Side-chain changes in a minibinder against a pentapeptide repeat protein

The target was a pentapeptide repeat protein from cyanobacteria, possibly a single domain of the full protein.

Target sequence: MSETAEDALSNPTITDPAELLQRHAAGEREFMGVDLSGADLQKVNLRGAELSYAELGMADLGGADLRGVDFSYANLNGANLAQADLRGAILMGTNLQSANLSQALLENADYDDSTRFPHDFDPIAAGMKPLATDLPS

Starting binder sequence: HLTKEEREYNKSFLSKQIFFVEMFLKNLKEHPEEAPEDAPRAFFAMLVFNIKRDKKLTDEVREKLKKFIYNSKEYNEESVKKFLEFLKELKKEQ

This is the structural model for those sequences.
Amino acid sequence: MSETAEDALSNPTITDPAELLQRHAAGEREFMGVDLSGADLQKVNLRGAELSYAELGMADLGGADLRGVDFSYANLNGANLAQADLRGAILMGTNLQSANLSQALLENADYDDSTRFPHDFDPIAAGMKPLATDLPS
Amino acid sequence: HLTKEEREYNKSFLSKQIFFVEMFLKNLKEHPEEAPEDAPRAFFAMLVFNIKRDKKLTDEVREKLKKFIYNSKEYNEESVKKFLEFLKELKKEQ
């Protein structure tokens, strides 16, 4: 009855990029809901990080290694992702409006109808995979 | 007959789904103008994608989650709220 279990989901929001990177280097992967809006994250390694619902608007992720990152429902509005490696990332529901995706690697990244892309971006041409679903209508 | 490691993984997975669902519901409430009409259905589709591809979730929990979602009569906000309560109860059973 009085189970007081704390999990990563109830931890205070990380707002310091250095803390995020230290925890990731130590093997932690669950960073859901962190607020790193405007952060300088150029060329960082966040492979496999679970960043669902993260706030990353206007963040600089240029050249970052983001392979296999889960960005489901994350806010990357206006973020710089130029030359970032997003291969195999999960981008369902992700807000990428106004993001810079120049020369980003997006092969095999997943997206769905809720993903918001920059103007004139073509996810199929980038090698992304639309979500296949068999839920009843 | 689950090992301790399997129960802990199941609990961790279910805690993540609870977080996703709570954030989805929060965003619907706070930013209804940003949600497309079919947002709950798209959200359930994403949840099913995660449930199916997770390699460490036990088959029993995977099947219970899939059964709930596929047997839903409607995919709307109320369905998402019911799923949240189901997740919380299933987590307690682990």

The site was made of loops, with exposed aromatic and methionine side chains flanked by acidic ones. The binder, a helical protein of 94 residues, laid helix 1 against the target's Glu30, Met32 and Tyr53, and helix 2 against its Tyr73, Met92 and C-terminal tail. Every structure and binding outcome here was computed, not measured. Each variant was built on the best design so far, called the reference, and compared with it.

1. Binder Arg53, in helix 2, grazed the target's Asp70 and Ile90. In the computational screen, changing Arg53 to Met was predicted to weaken binding. The methionine made no steady contact. Losing a positive charge near an aspartate might have mattered, but so marginal a contact explained little.

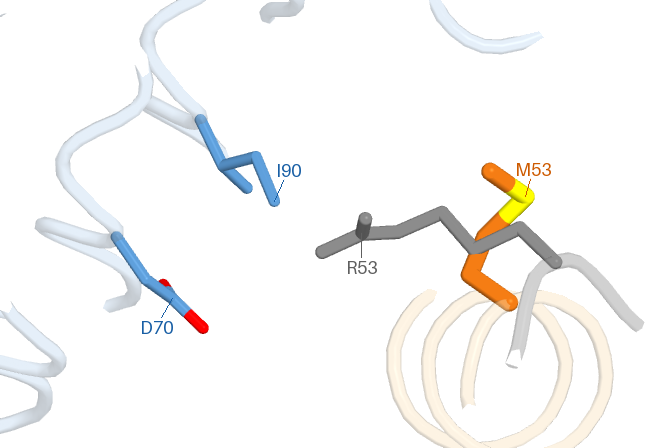
Arg53 to Met near target Asp70 and Ile90, with the old side chain in gray, the new one in orange and target residues in blue. In every panel, a dashed line is a polar contact in that particular model; the text follows the consensus of the predictions, so the two can differ.

2. Phe43 to Asp replaced a helix 2 ring that packed against target Tyr73. Predicted binding worsened. The aspartate had no stable partner, and binder Met46 also lost its contact with Tyr73. A small, charged group was probably a poor cover for an aromatic surface.

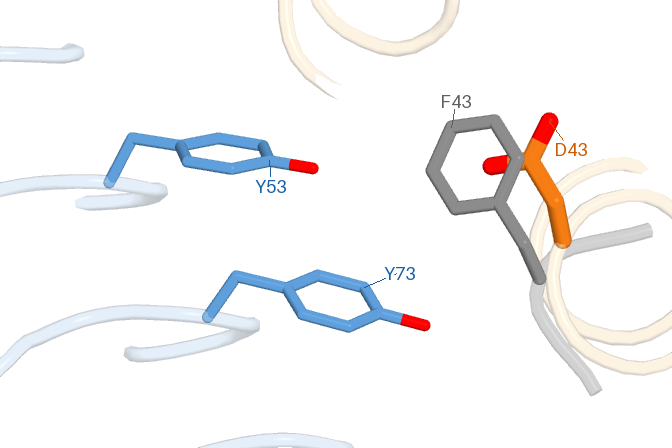
Phe43 to Asp, with target Tyr53 and Tyr73.

3. Binder Lys91, in helix 4, had no lasting contact with the target. The computed effect of Lys91 to Arg on binding was neutral. The arginine likewise stayed clear, as suited an exchange of similar charges outside the interface.

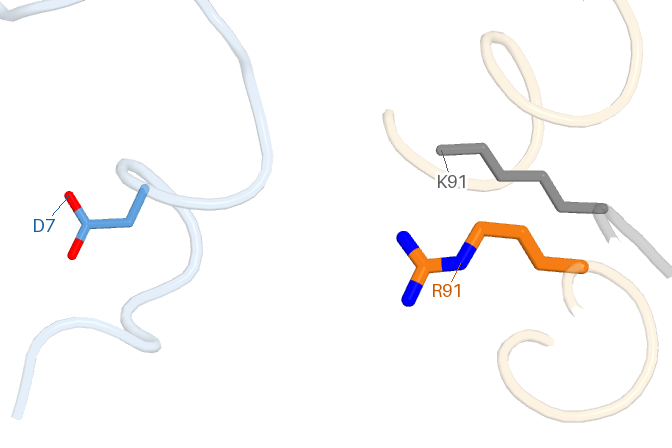
Lys91 to Arg, with target Asp7.

4. Glu22 to Lys reversed the charge of a helix 1 residue that had no steady hold on the target. Relative to the reference, the variant was predicted to bind about the same. The lysine found no partner either, suggesting that charge mattered little here.

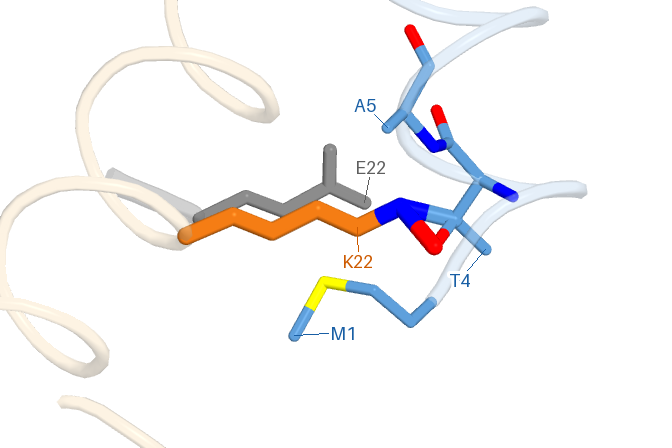
Glu22 to Lys, with target Met1, Thr4 and Ala5.

5. This variant combined Lys16 to Thr with Tyr75 to Trp. Lys16, in helix 1, lay against target Glu30 and Met32 and formed salt bridges with Glu30 and Glu50, while Tyr75, in a loop, rested on target Leu135 and Pro136. The binder bearing both was expected to stick far less well than the reference. It could not be placed reliably on the target. Threonine lacked the charge and reach for those salt bridges, and tryptophan may have crowded the tail, but the two effects could not be separated.

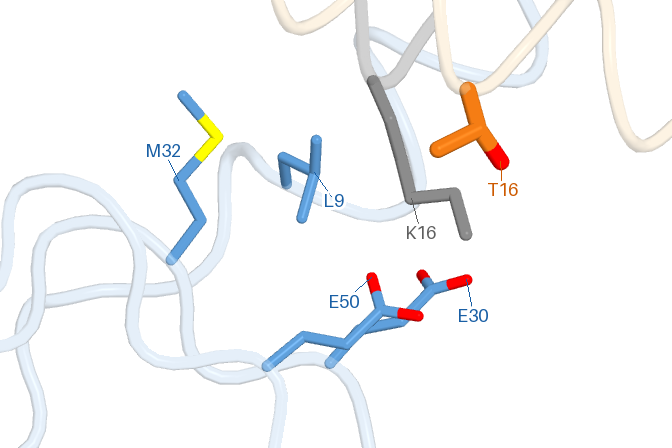
Lys16 to Thr, with target Leu9, Glu30, Met32 and Glu50.

6. Binder Pro36 sat in the loop between helices 1 and 2 without consistently touching the target. Pro36 to Ile was predicted to strengthen binding, and the variant became the reference. The isoleucine packed against target Asp113 and Ser114. Its branched side chain apparently reached surface that the compact proline ring had left uncovered.

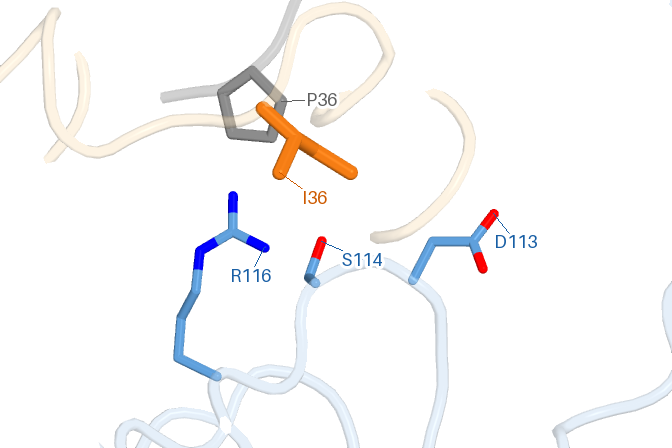
Pro36 to Ile, with target Asp113, Ser114 and Arg116.

7. Met46 to Thr shortened a helix 2 side chain that lay against target Tyr73 and Met92. Modelled binding improved, and the change was carried forward. The threonine kept both contacts, and binder Phe20 now also reached target Ser72 and Tyr73. The smaller residue may have let the two helices settle more closely around Tyr73.

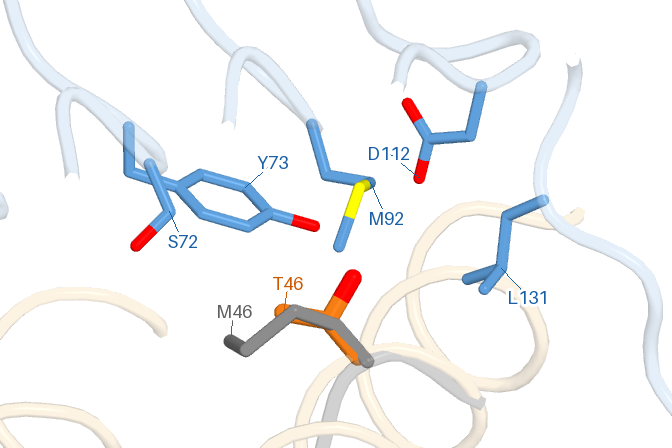
Met46 to Thr, with target Ser72, Tyr73, Met92, Asp112 and Leu131.

8. Binder Ala45, in helix 2, only brushed target Leu131, Thr133 and Leu135 in this reference. The predicted effect of Ala45 to Trp on binding was negative. Yet the tryptophan packed against those same residues and hydrogen-bonded to Thr133. The contacts did not explain the loss, though accommodating so large a ring may have strained the fit against the tail.

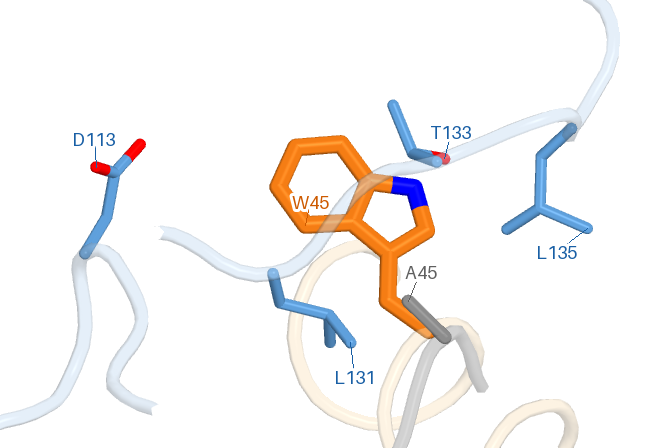
Ala45 to Trp, with target Asp113, Leu131, Thr133 and Leu135.

9. Phe20 to Met and Glu22 to Tyr were made together in helix 1. Phe20 touched target Met32, Ser52, Tyr53, Ser72 and Tyr73, with a backbone hydrogen bond to Tyr53, whereas Glu22 just skimmed target Ala5. Relative to the reference, the variant was predicted to bind better, and it took over that role. Met20 retained only the packing on Met32, Ser52 and Tyr53, and Tyr22 made no steady contact. Elsewhere, binder Ser15 came to rest on target Ala8, and binder Ala45 on target Thr133. A flexible methionine may have allowed better seating, but neither change was tested alone.

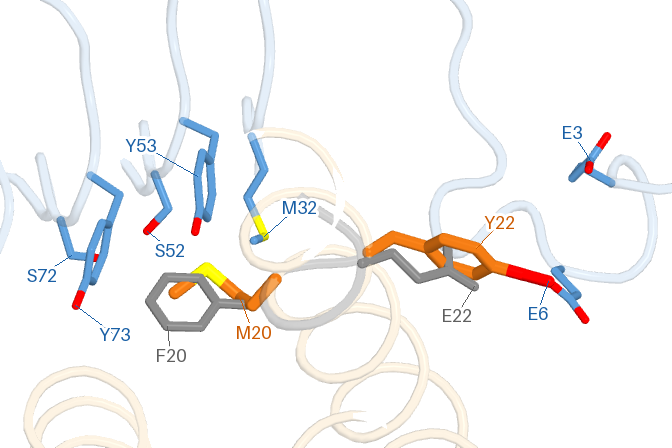
Phe20 to Met and Glu22 to Tyr, with target residues including Glu3, Glu6, Met32, Tyr53 and Tyr73.

10. Binder Arg41, in helix 2, lay on target Leu135 and hydrogen-bonded to the backbone of Leu135 and Pro136. The binder bearing Arg41 to Lys was expected to stick about as well as the reference. The lysine kept the packing and the bond to Pro136, although the bond to Leu135 and the new Ser15 and Ala45 contacts were lost. Either long, basic side chain seemed able to hold the tail.

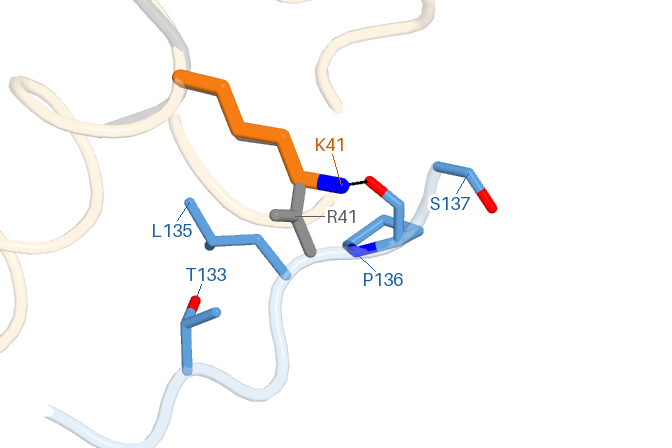
Arg41 to Lys, with target Thr133, Leu135, Pro136 and Ser137.

11. Ser15 to Trp enlarged the helix 1 residue resting on target Ala8. The screen predicted essentially unchanged binding. The tryptophan only grazed Ala8, while binder Tyr22 picked up a contact with target Leu9. This edge of the site apparently had room for bulk but no pocket to reward it.

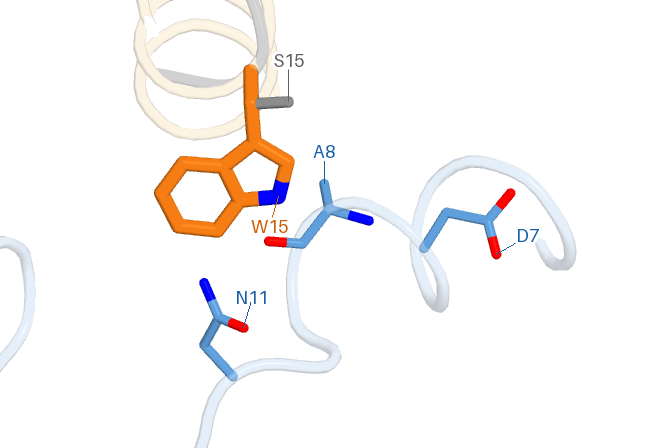
Ser15 to Trp, with target Asp7, Ala8 and Asn11.

12. Binder Glu34, in the loop after helix 1, formed a salt bridge with target Arg116. With Glu34 to Tyr, predicted binding held. The tyrosine made only glancing contact with Arg116, and binder Ser15 left target Ala8. The salt bridge was probably worth little, as is common for ion pairs exposed to water.

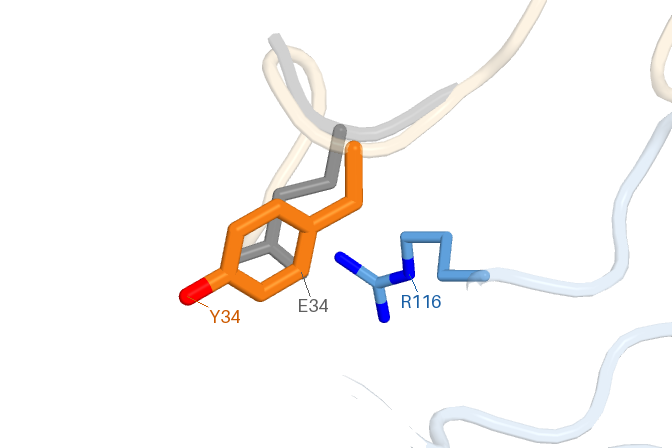
Glu34 to Tyr, with target Arg116.

13. This variant paired Met23 to Leu with Ile36 to Tyr. Met23, in helix 1, packed against target Tyr53, and Ile36 against target Asp113 and Ser114. The computed effect on binding was strongly negative. Leu23 still touched Tyr53, but Tyr36 kept only Ser114. Binder Ser15 and Ile18 lost target Ala8, and binder Phe19 lost Tyr53. In exchange, binder Glu34 packed on target Arg116, and binder Phe43 gained a backbone hydrogen bond to target Tyr73. The pattern suggested that helix 1 had shifted, and either change could have been responsible.

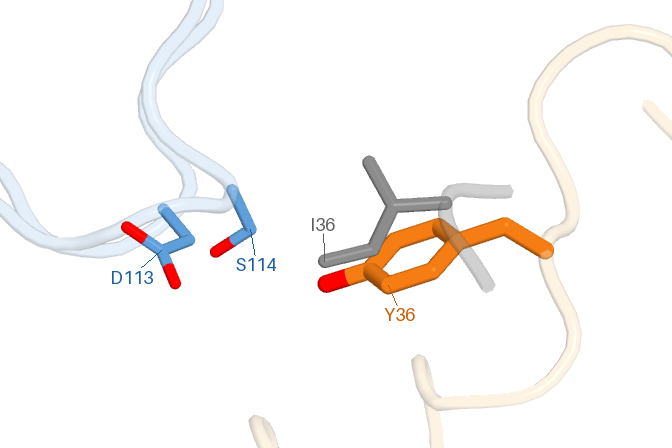
Ile36 to Tyr, with target Asp113 and Ser114.

14. Binder Arg53 by now made only a faint contact with target Ile90. Relative to the reference, Arg53 to Gln was predicted to bind about the same. The glutamine did not engage the target, so the positive charge seemed dispensable in this background.

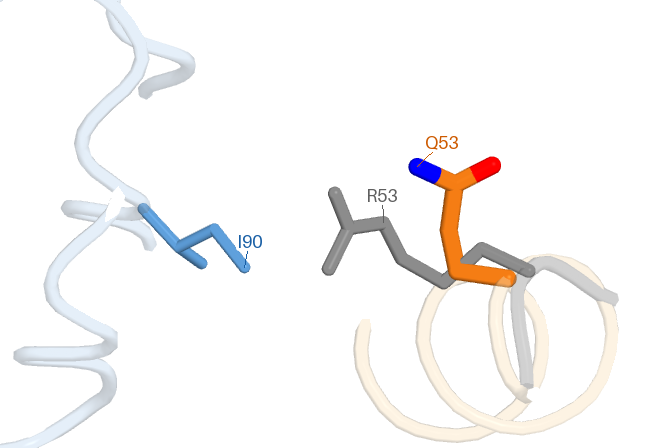
Arg53 to Gln, with target Ile90.

15. Arg53 to Asp put a negative charge in place of the same arginine beside target Ile90. This binder was expected to stick about as well as the reference. The aspartate made no lasting contact. Elsewhere, binder Tyr22 packed on target Glu3 and hydrogen-bonded to its backbone, while binder Ser15 lost target Ala8. Tolerance of charge reversal argued against a simple electrostatic reading of variant 1, where methionine's hydrophobicity or the earlier background may have mattered instead.

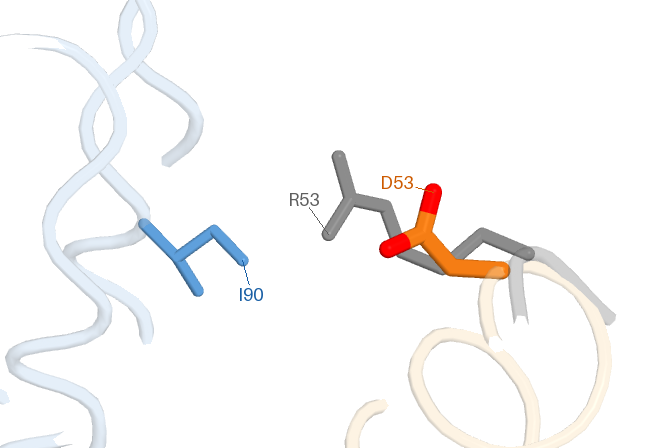
Arg53 to Asp, with target Ile90.

16. Lys16 to Arg was combined with Arg53 to Ile. The lysine lay on target Met32 and bridged Glu30 and Glu50, while the arginine brushed target Ile90. The screen predicted much weaker binding, and no dependable binding position emerged. Both variants that altered Lys16 had ended this way, hinting that its shape mattered as well as its charge. Each carried a second change, however, and a hydrophobic residue at binder position 53 had already been unfavorable in prediction.

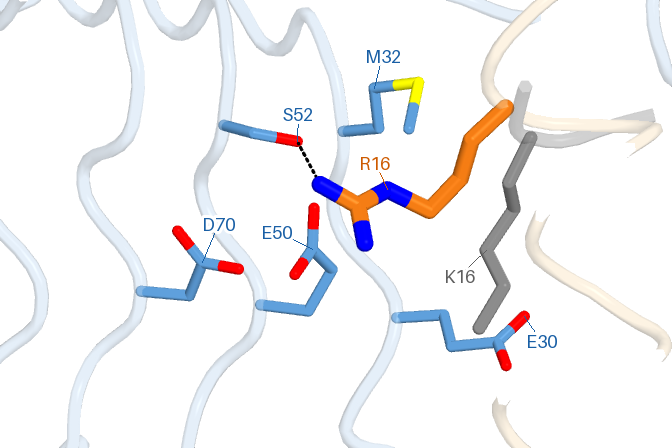
Lys16 to Arg, with target Glu30, Met32, Glu50, Ser52 and Asp70.

17. Binder Ser12, in helix 1, came just within reach of target Glu30. With Ser12 to Lys, modelled binding stayed about level. The lysine packed against Glu30 and formed a salt bridge with it. Since binder Lys16 already paired with that glutamate, another positive partner may have had little to add.

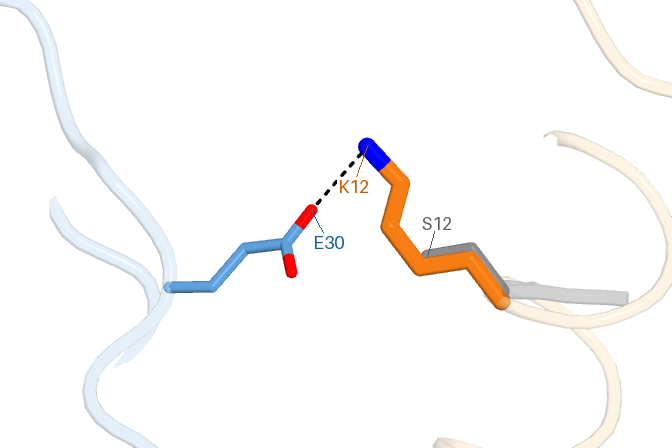
Ser12 to Lys, with target Glu30.

The best design overall was variant 9, carrying Phe20 to Met, Glu22 to Tyr, Pro36 to Ile and Met46 to Thr. It was predicted to bind far better than the starting design, with a confidently modelled interface.

Final binder sequence: HLTKEEREYNKSFLSKQIFMVYMFLKNLKEHPEEAIEDAPRAFFATLVFNIKRDKKLTDEVREKLKKFIYNSKEYNEESVKKFLEFLKELKKEQ

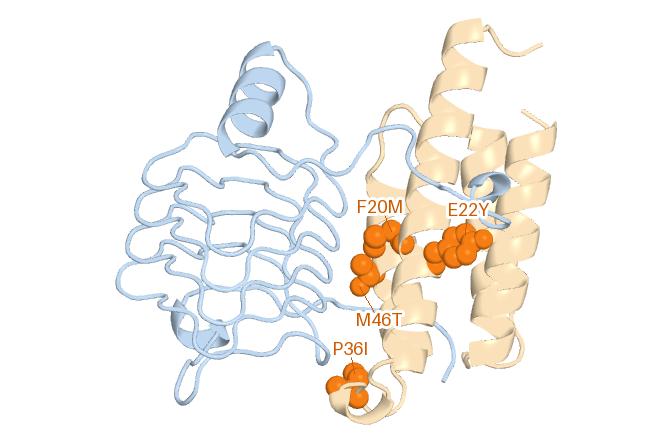
The final complex, with the target in pale blue, the binder in pale orange and side chains that differ from the start as orange spheres.

The predictions favored a binder that covered the target's exposed tyrosines and methionines with well-fitted, largely nonpolar side chains. On helix 1, Phe19, Met20 and Met23 covered target Tyr53, with Phe19 and Met20 also on Met32, while Lys16 paired with the target's Glu30 and Glu50. On helix 2, the preference was for aromatic Phe43 over aspartate against target Tyr73, and for compact Thr46 over methionine against target Tyr73 and Met92. In the loop, Ile36 added useful packing on target Asp113 and Ser114.

At the target's tail, the predictions favored a small residue at binder position 45 and accepted arginine or lysine at 41. Binder Phe49 covered target Ile90, Met92 and Leu131, and binder Lys52 and Tyr70 held target Asp134, though none was varied. Peripheral salt bridges from binder positions 12 and 34 made little difference.

The changes to avoid, on these predictions, were a negative charge at binder position 43, a bulky ring at 45 and probably a hydrophobic residue at 53. Replacing Lys16 or Tyr75, or introducing Leu23 or Tyr36, also looked risky, although each was tried only alongside another change.